Nanobody swaps against a plasmid maintenance system killer

A loop histidine sits at the heart of this site on the bacterial plasmid maintenance system killer protein, where all three binding loops of the nanobody meet. The structures and binding effects described here are plausible, but they are computed and none has been measured.

Target sequence: MIRDFADREAERIWSGRKSRKLPPDMQSVALRKLRLLNQARALSDLRIPPGNRLEAPKGDRSGQFSIRINDQWRICFVWTEGGPAHVEIVDYHG

Starting nanobody: QVQLQESGGGLVQAGGSLRLSCTTSGFTISLNILSWFRQAPGEEREFVGEIIGANGRTRYADSVKGRFTISRDNAKNTFYLQMNSLKTEDTAVYYCARLTGGGYMYDPEGYDPWGQGTQVTVSS

Co-folded model of the target and the binder:
């Protein structure tokens, strides 16, 4: 289960509200991906569907993982034994 | 049984240093996010800093950046708060805690269990 959010907009979308700061055309996909993230029992569950493009970023986000919303946006998180933590929607410029 | 216990608190002069320890049991540090919080009299618990157990990366509250450092020793099931350049406003009970979840990050309600706390008093 999702442990917490590092991002007010991700938390807003999770609660069923629209974000005025994020593009409207990605928010339903973002919610669907957050639901997948919440249901994952192991990190490897997130490899399916392959369109998630589960990655372990380098540099500033080393120690995190991400899954794809679209070419521009990803969901980043830290994986813990209780599930994903510090969940945020990040502009990746794809 | 999951437990955390702080130690190393005490009285120190402003400008001084102190190292706190948090000994853990019942969980694996490398699979968790661990945090230090503090509570001054009449105040709510406030976030001080965190360590991501998997890779040791840290993040700090703005009020302590550059002065406080968190580290860990997985073999001893312990993580630490090194406090340098202490100020009188750093006087508080310091708690270690494990992230378990709920809402926005660094909200004290998202942490369980907590240690019992250790008093740090900085005199001028």
């Amino acid at each position: 289960m999702i442990r917490d959010f590092a991002d007010r907009e991700a938390e807003r979308i999770w609660s069923g509200r629209k974000s005025r700061k994020l593009p409207p055309d990605m928010q339903s996909v973002a919610l669907r991906k957050l639901r997948l993230l919440n249901q994952a029992r192991a990190l490897s569950d997130l490899r399916i569907p392959p369109g998630n493009r589960l990655e372990a970023p380098k540099g500033d986000r080393s120690g995190q993982f991400s899954i794809r919303i679209n070419d521009q946006w990803r969901i980043c998180f830290v994986w813990t034994e209780g599930g994903p933590a510090h969940v945020e929607i990040v502009d990746y410029h794809g | 049984q999951v437990q955390l216990q702080e130690s190393g608190g005490g009285l120190v002069q402003a400008g001084g240093s102190l190292r706190l320890s948090c000994t853990t049991s019942g969980f694996t540090i490398s699979l968790n996010i661990l945090s230090w919080f503090r509570q001054a009299p009449g105040e709510e618990r406030e976030f001080v800093g965190e360590i991501i157990g998997a890779n040791g990366r840290t993040r700090y509250a703005d009020s302590v950046k550059g002065r406080f450092t968190i580290s860990r020793d997985n073999a001893k099931n312990t993580f630490y708060l090194q406090m340098n350049s202490l100020k009188t406003e750093d006087t508080a009970v310091y708690y270690c805690a494990r992230l378990t979840g709920g809402g926005y990050m660094y909200d004290p309600e998202g942490y369980d269990p907590w240690g019992q706390g250790t008093q740090v008093t900085v005199s001028s």

Numbering runs sequentially along each chain and follows no antibody scheme. The histidine is the target's His86. From the nanobody's CDR1, Ile33 rests against it and against target Val78 and Thr80, while Leu31 and Asn32 engage target Glu81. In CDR2, Glu50 hydrogen-bonds to His86, and Asn55 and Arg57 reach the target loop around Ser62. CDR3 runs along target residues Arg3 to Arg8, with Met105 also touching His86. Every swap is made in the nanobody and judged against the working design, the best so far.

Round one swaps leucine 31 to tyrosine, isoleucine 52 to leucine and tyrosine 106 to asparagine, and predicted affinity is far lower. Leu31 originally meets target Glu81, Ile52 leans on target Val78, and Tyr106 grazes target Asp4 and His86. The variant has no reliable placement, so the cause cannot be traced.

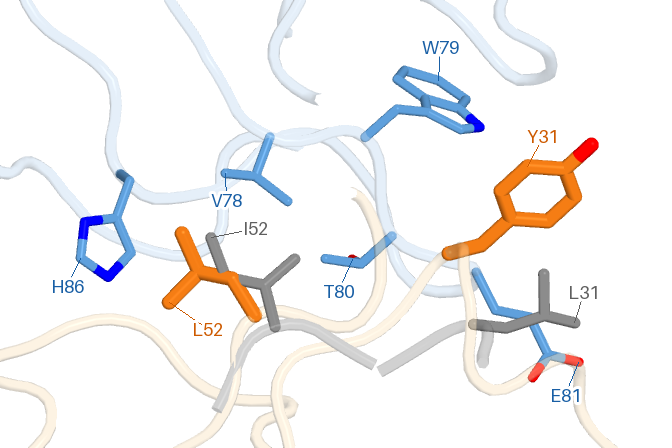
Leucine 31 to tyrosine and isoleucine 52 to leucine near target Val78, Glu81 and His86, with old side chains gray, new ones orange and target residues blue. These views use one predicted model apiece and draw its polar contacts as dashes; the text goes by what most predictions agree on, which may be fewer bonds.

Round two changes glycine 101 to methionine, giving much lower predicted affinity. The glycine only brushes target Arg3, yet with methionine no convincing complex forms. CDR3 may need glycine's small size or backbone freedom here.

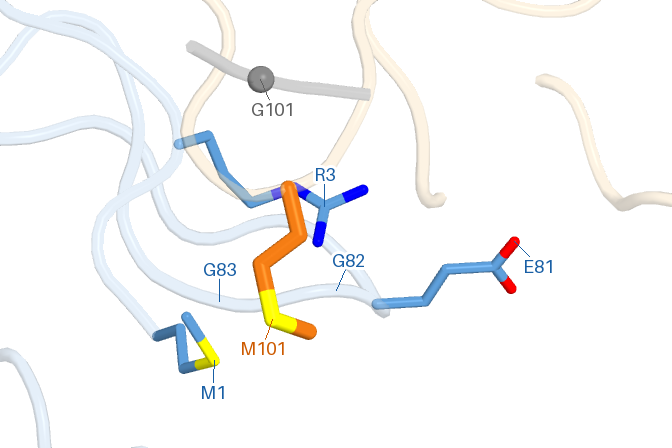
Glycine 101 to methionine, overlaid on the earlier pose near target Met1, Arg3 and Glu81.

With leucine 99 to phenylalanine in round three, predicted affinity is far lower. Leu99 lies against target Asp4, and the variant cannot be placed with confidence. Both side chains are hydrophobic, so the ring's size or shape is the likely problem.

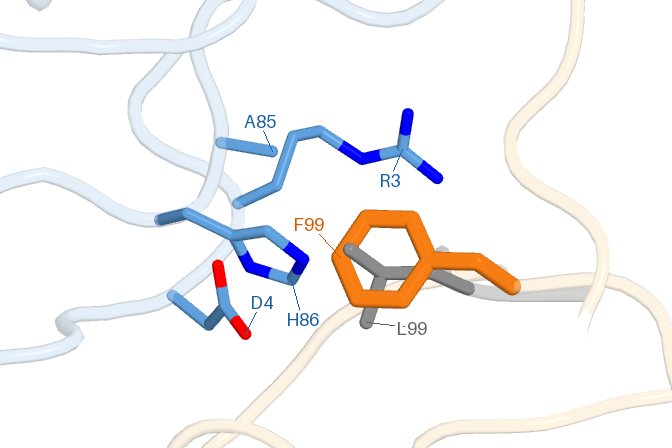
Leucine 99 to phenylalanine beside target Arg3, Asp4, Ala85 and His86.

Round four combines leucine 99 to arginine, threonine 100 to isoleucine and tyrosine 104 to phenylalanine. Predicted affinity is much lower. The original residues meet target Asp4, Arg3 and the Ala6 to Arg8 stretch, respectively. No dependable binding geometry remains, and no single swap can be blamed.

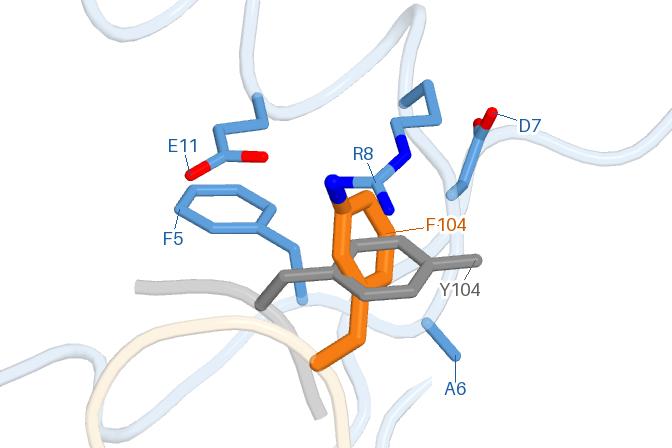
Tyrosine 104 to phenylalanine beside target Ala6, Asp7 and Arg8.

Tyrosine 104 to isoleucine, in round five, leaves predicted affinity far lower. Tyrosine spreads across target Ala6, Asp7 and Arg8, whereas isoleucine touches Arg8 and Glu11. A short, branched side chain probably cannot cover this surface as the broad ring does.

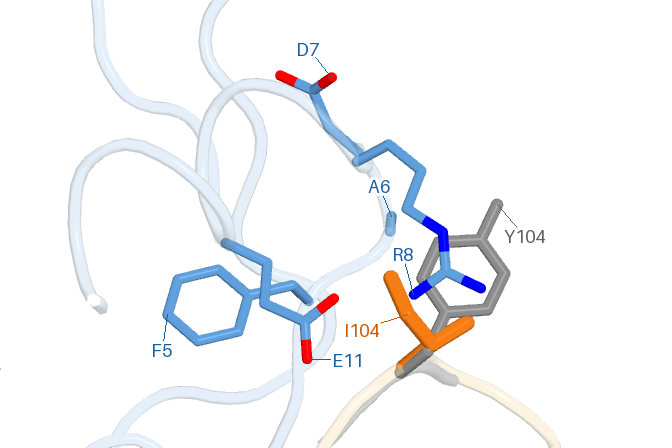
Tyrosine 104 to isoleucine with target Ala6, Asp7, Arg8 and Glu11.

Round six swaps leucine 31 to asparagine, threonine 100 to valine and glycine 103 to tyrosine, for a much lower predicted affinity. Asn31 still touches target Glu81 but loses the backbone hydrogen bond to it, while Val100 and Tyr103 keep their backbone bonds to target Arg3 and Phe5. The lost bond or the added bulk could be responsible.

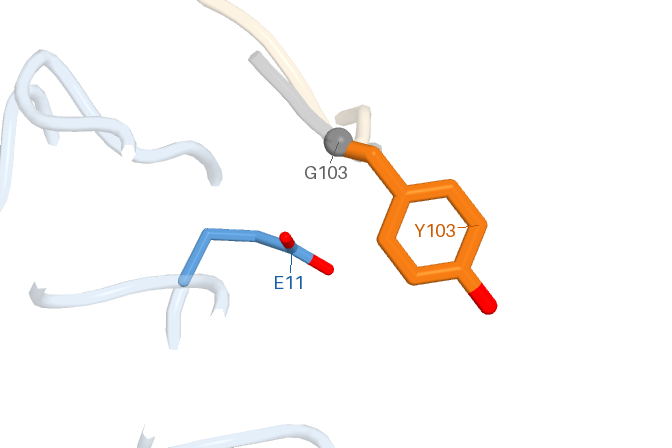
Glycine 103 to tyrosine near target Glu11.

In round seven, methionine 105 to lysine leaves predicted affinity about unchanged. Lysine keeps the backbone bond to target Phe5 and the contact with Phe5 and Ala6, but gives up His86. Its long aliphatic stem presumably does much of methionine's job. The starting sequence remains the working design.

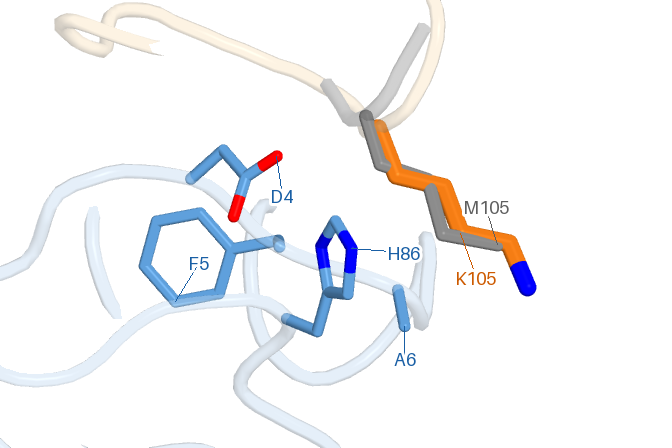
Methionine 105 to lysine among target Phe5, Ala6 and His86.

Round eight changes leucine 31 to glycine, and predicted affinity is higher. Leucine's packing against target Glu81 disappears, but the backbone bond survives. Elsewhere, nanobody Asn55 gains a hydrogen bond to the backbone of target Gly63, and nanobody Tyr104 gains a backbone bond to target Glu11. Removing the side chain may let the loops settle more favorably. Gly31 joins the working design.

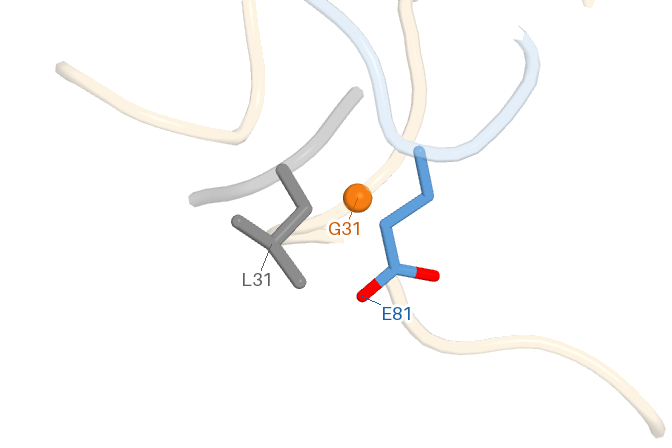
Leucine 31 to glycine next to target Glu81.

Round nine brings threonine 28 to serine, arginine 57 to lysine and aspartate 107 to arginine, with higher predicted affinity. Ser28 hydrogen-bonds to target Glu81, which threonine hardly reaches. Lys57 stays against target Ser62 but lacks the bond arginine makes to that residue's backbone at this stage. Asp107 has no consistent partner, and Arg107 puts a positive charge near target Arg8. The new hydrogen bond may outweigh those apparent costs, but nothing isolates it. All three swaps are carried forward.

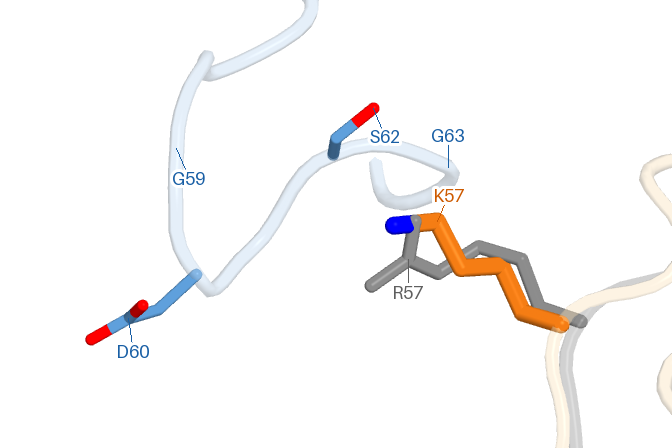
Arginine 57 to lysine beside target Asp60, Ser62 and Gly63.

Glycine 31 to asparagine, leucine 99 to phenylalanine and arginine 107 to serine make up round ten, and predicted affinity is far lower. Serine removes the like charge near target Arg8, but there is no trustworthy pose in which to follow the contacts with target Glu81 and Asp4. Phe99, damaging alone in round three, is a reasonable suspect.

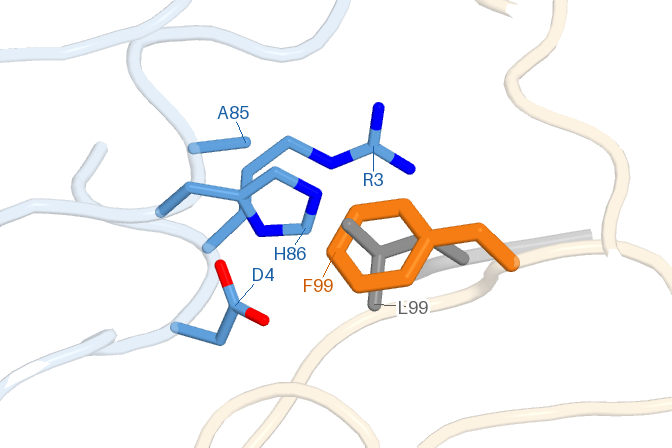
Leucine 99 to phenylalanine near target Asp4 and His86.

Round eleven swaps isoleucine 52 to tryptophan. Predicted affinity comes out higher. Isoleucine contacts only target Val78, while the indole spans Gly63, Gln64, Val78 and His86. That wider coverage seems to more than repay the loss of a contact between nanobody Met105 and target Asp4. Trp52 enters the working design.

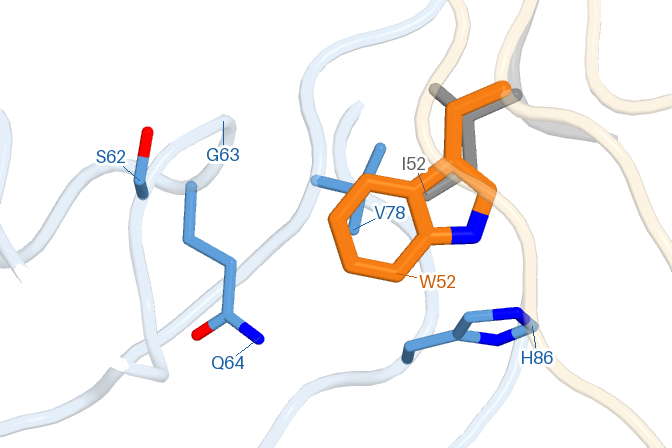
Isoleucine 52 to tryptophan among target Gly63, Gln64, Val78 and His86.

In round twelve, glutamate 50 to histidine, leucine 99 to glutamate and glycine 101 to glutamine give much lower predicted affinity. The complex is too uncertain to read. Plausible causes include replacing the hydrogen-bond partner of target His86, setting an acid beside target Asp4, and adding a side chain near target Arg3.

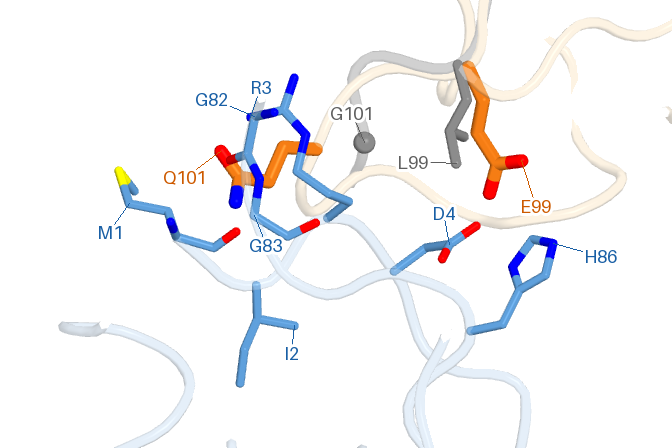
Leucine 99 to glutamate and glycine 101 to glutamine, overlaid on the earlier pose near target Arg3, Asp4 and His86.

Round thirteen takes tryptophan 52 to methionine, glycine 103 to valine and methionine 105 to threonine, and predicted affinity is lower. Met52 retains only target Val78. Val103 picks up target Glu11 and Thr105 stops packing against target Phe5, though both keep their backbone bonds. Nanobody Tyr104 trades target Ala6 and Asp7 for more contact with Glu11, and nanobody Asn55 loses its bond to target Gly63. Losing the indole probably contributes, given round eleven.

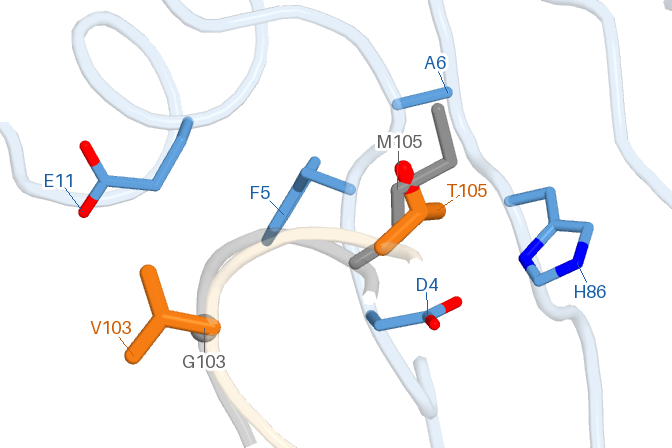
Methionine 105 to threonine and glycine 103 to valine with target Phe5, Ala6, Glu11 and His86.

After asparagine 32 to isoleucine, glycine 101 to leucine and tyrosine 104 to arginine in round fourteen, predicted affinity is far lower. No credible pose emerges, so any explanation is tentative. Isoleucine lacks the amide suited to target Glu81, leucine adds bulk near target Arg3, and arginine replaces the ring lying on target Arg8 with a like charge.

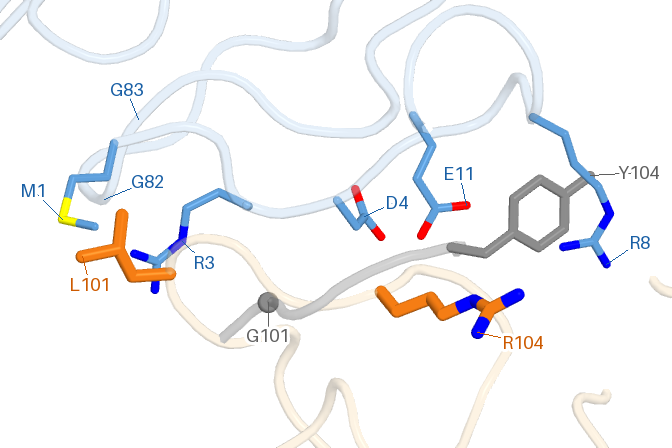
Tyrosine 104 to arginine and glycine 101 to leucine, overlaid on the earlier pose near target Arg3, Arg8 and Glu11.

Round fifteen, glycine 103 to tryptophan, gives lower predicted affinity. The backbone bond to target Phe5 holds and the indole reaches target Glu11, but nanobody Tyr104 loses its backbone bond to that glutamate. The new contact apparently does not repay the disturbance next door.

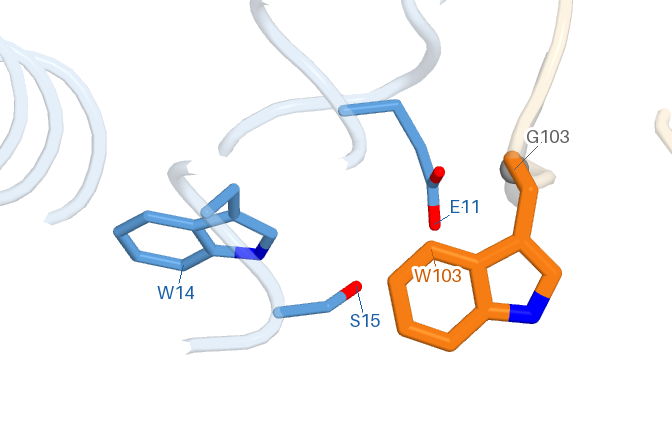
Glycine 103 to tryptophan near target Glu11, Trp14 and Ser15.

Round sixteen swaps asparagine 32 to arginine, isoleucine 33 to serine and tyrosine 104 to lysine. Predicted affinity is much lower, and the nanobody finds no secure position. The swaps replace a hydrogen-bond partner of target Glu81, the hydrophobic cover over target Val78, Thr80 and His86, and the ring along target Ala6 to Arg8. Their separate costs are unknown.

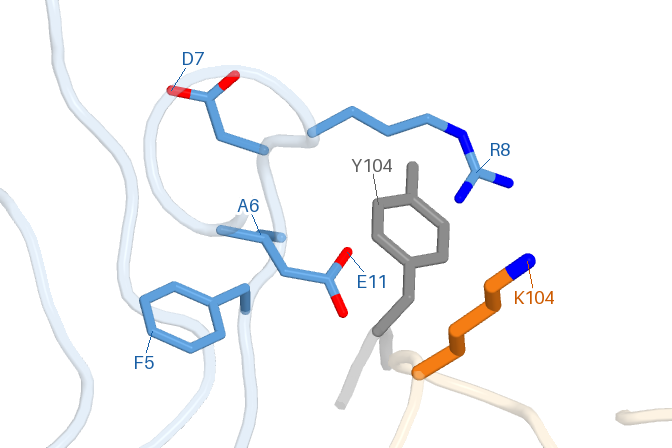
Tyrosine 104 to lysine, overlaid on the earlier pose near target Ala6, Asp7 and Arg8.

The best design is the one from round eleven, with far higher predicted affinity than the start and a confidently modelled interface. It carries threonine 28 to serine, leucine 31 to glycine, isoleucine 52 to tryptophan, arginine 57 to lysine and aspartate 107 to arginine.

Final nanobody: QVQLQESGGGLVQAGGSLRLSCTTSGFSISGNILSWFRQAPGEEREFVGEIWGANGKTRYADSVKGRFTISRDNAKNTFYLQMNSLKTEDTAVYYCARLTGGGYMYRPEGYDPWGQGTQVTVSS

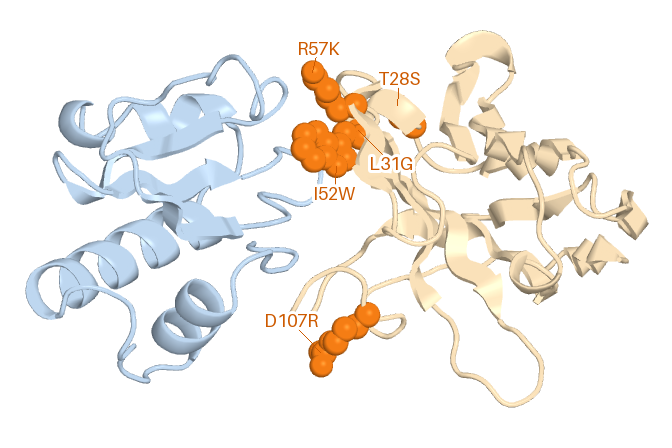
The whole final complex, with the target pale blue, the nanobody pale orange and side chains that differ from the start as orange spheres.

The predictions favor a binder that covers the target's Val78 and His86 patch with a broad aromatic at position 52, alongside hydrophobic Ile33 and hydrogen-bonding Glu50, though those two are never varied alone. At target Glu81 they favor glycine at 31, bonding through its backbone, with polar Asn32 beside it. Asn55 and Lys57 meet the target's Ser62 and Gly63 loop, but Lys57, Ser28 and Arg107 are supported only as a set.

Along the target's N-terminal stretch, the predictions favor a CDR3 that pairs backbone to backbone through Gly102, Gly103 and Met105, with leucine at 99 and tyrosine at 104. Position 105 accepts lysine about as well as methionine. The things to avoid are bulk in place of the glycines at 101 and 103, phenylalanine at 99, and a short branched side chain at 104.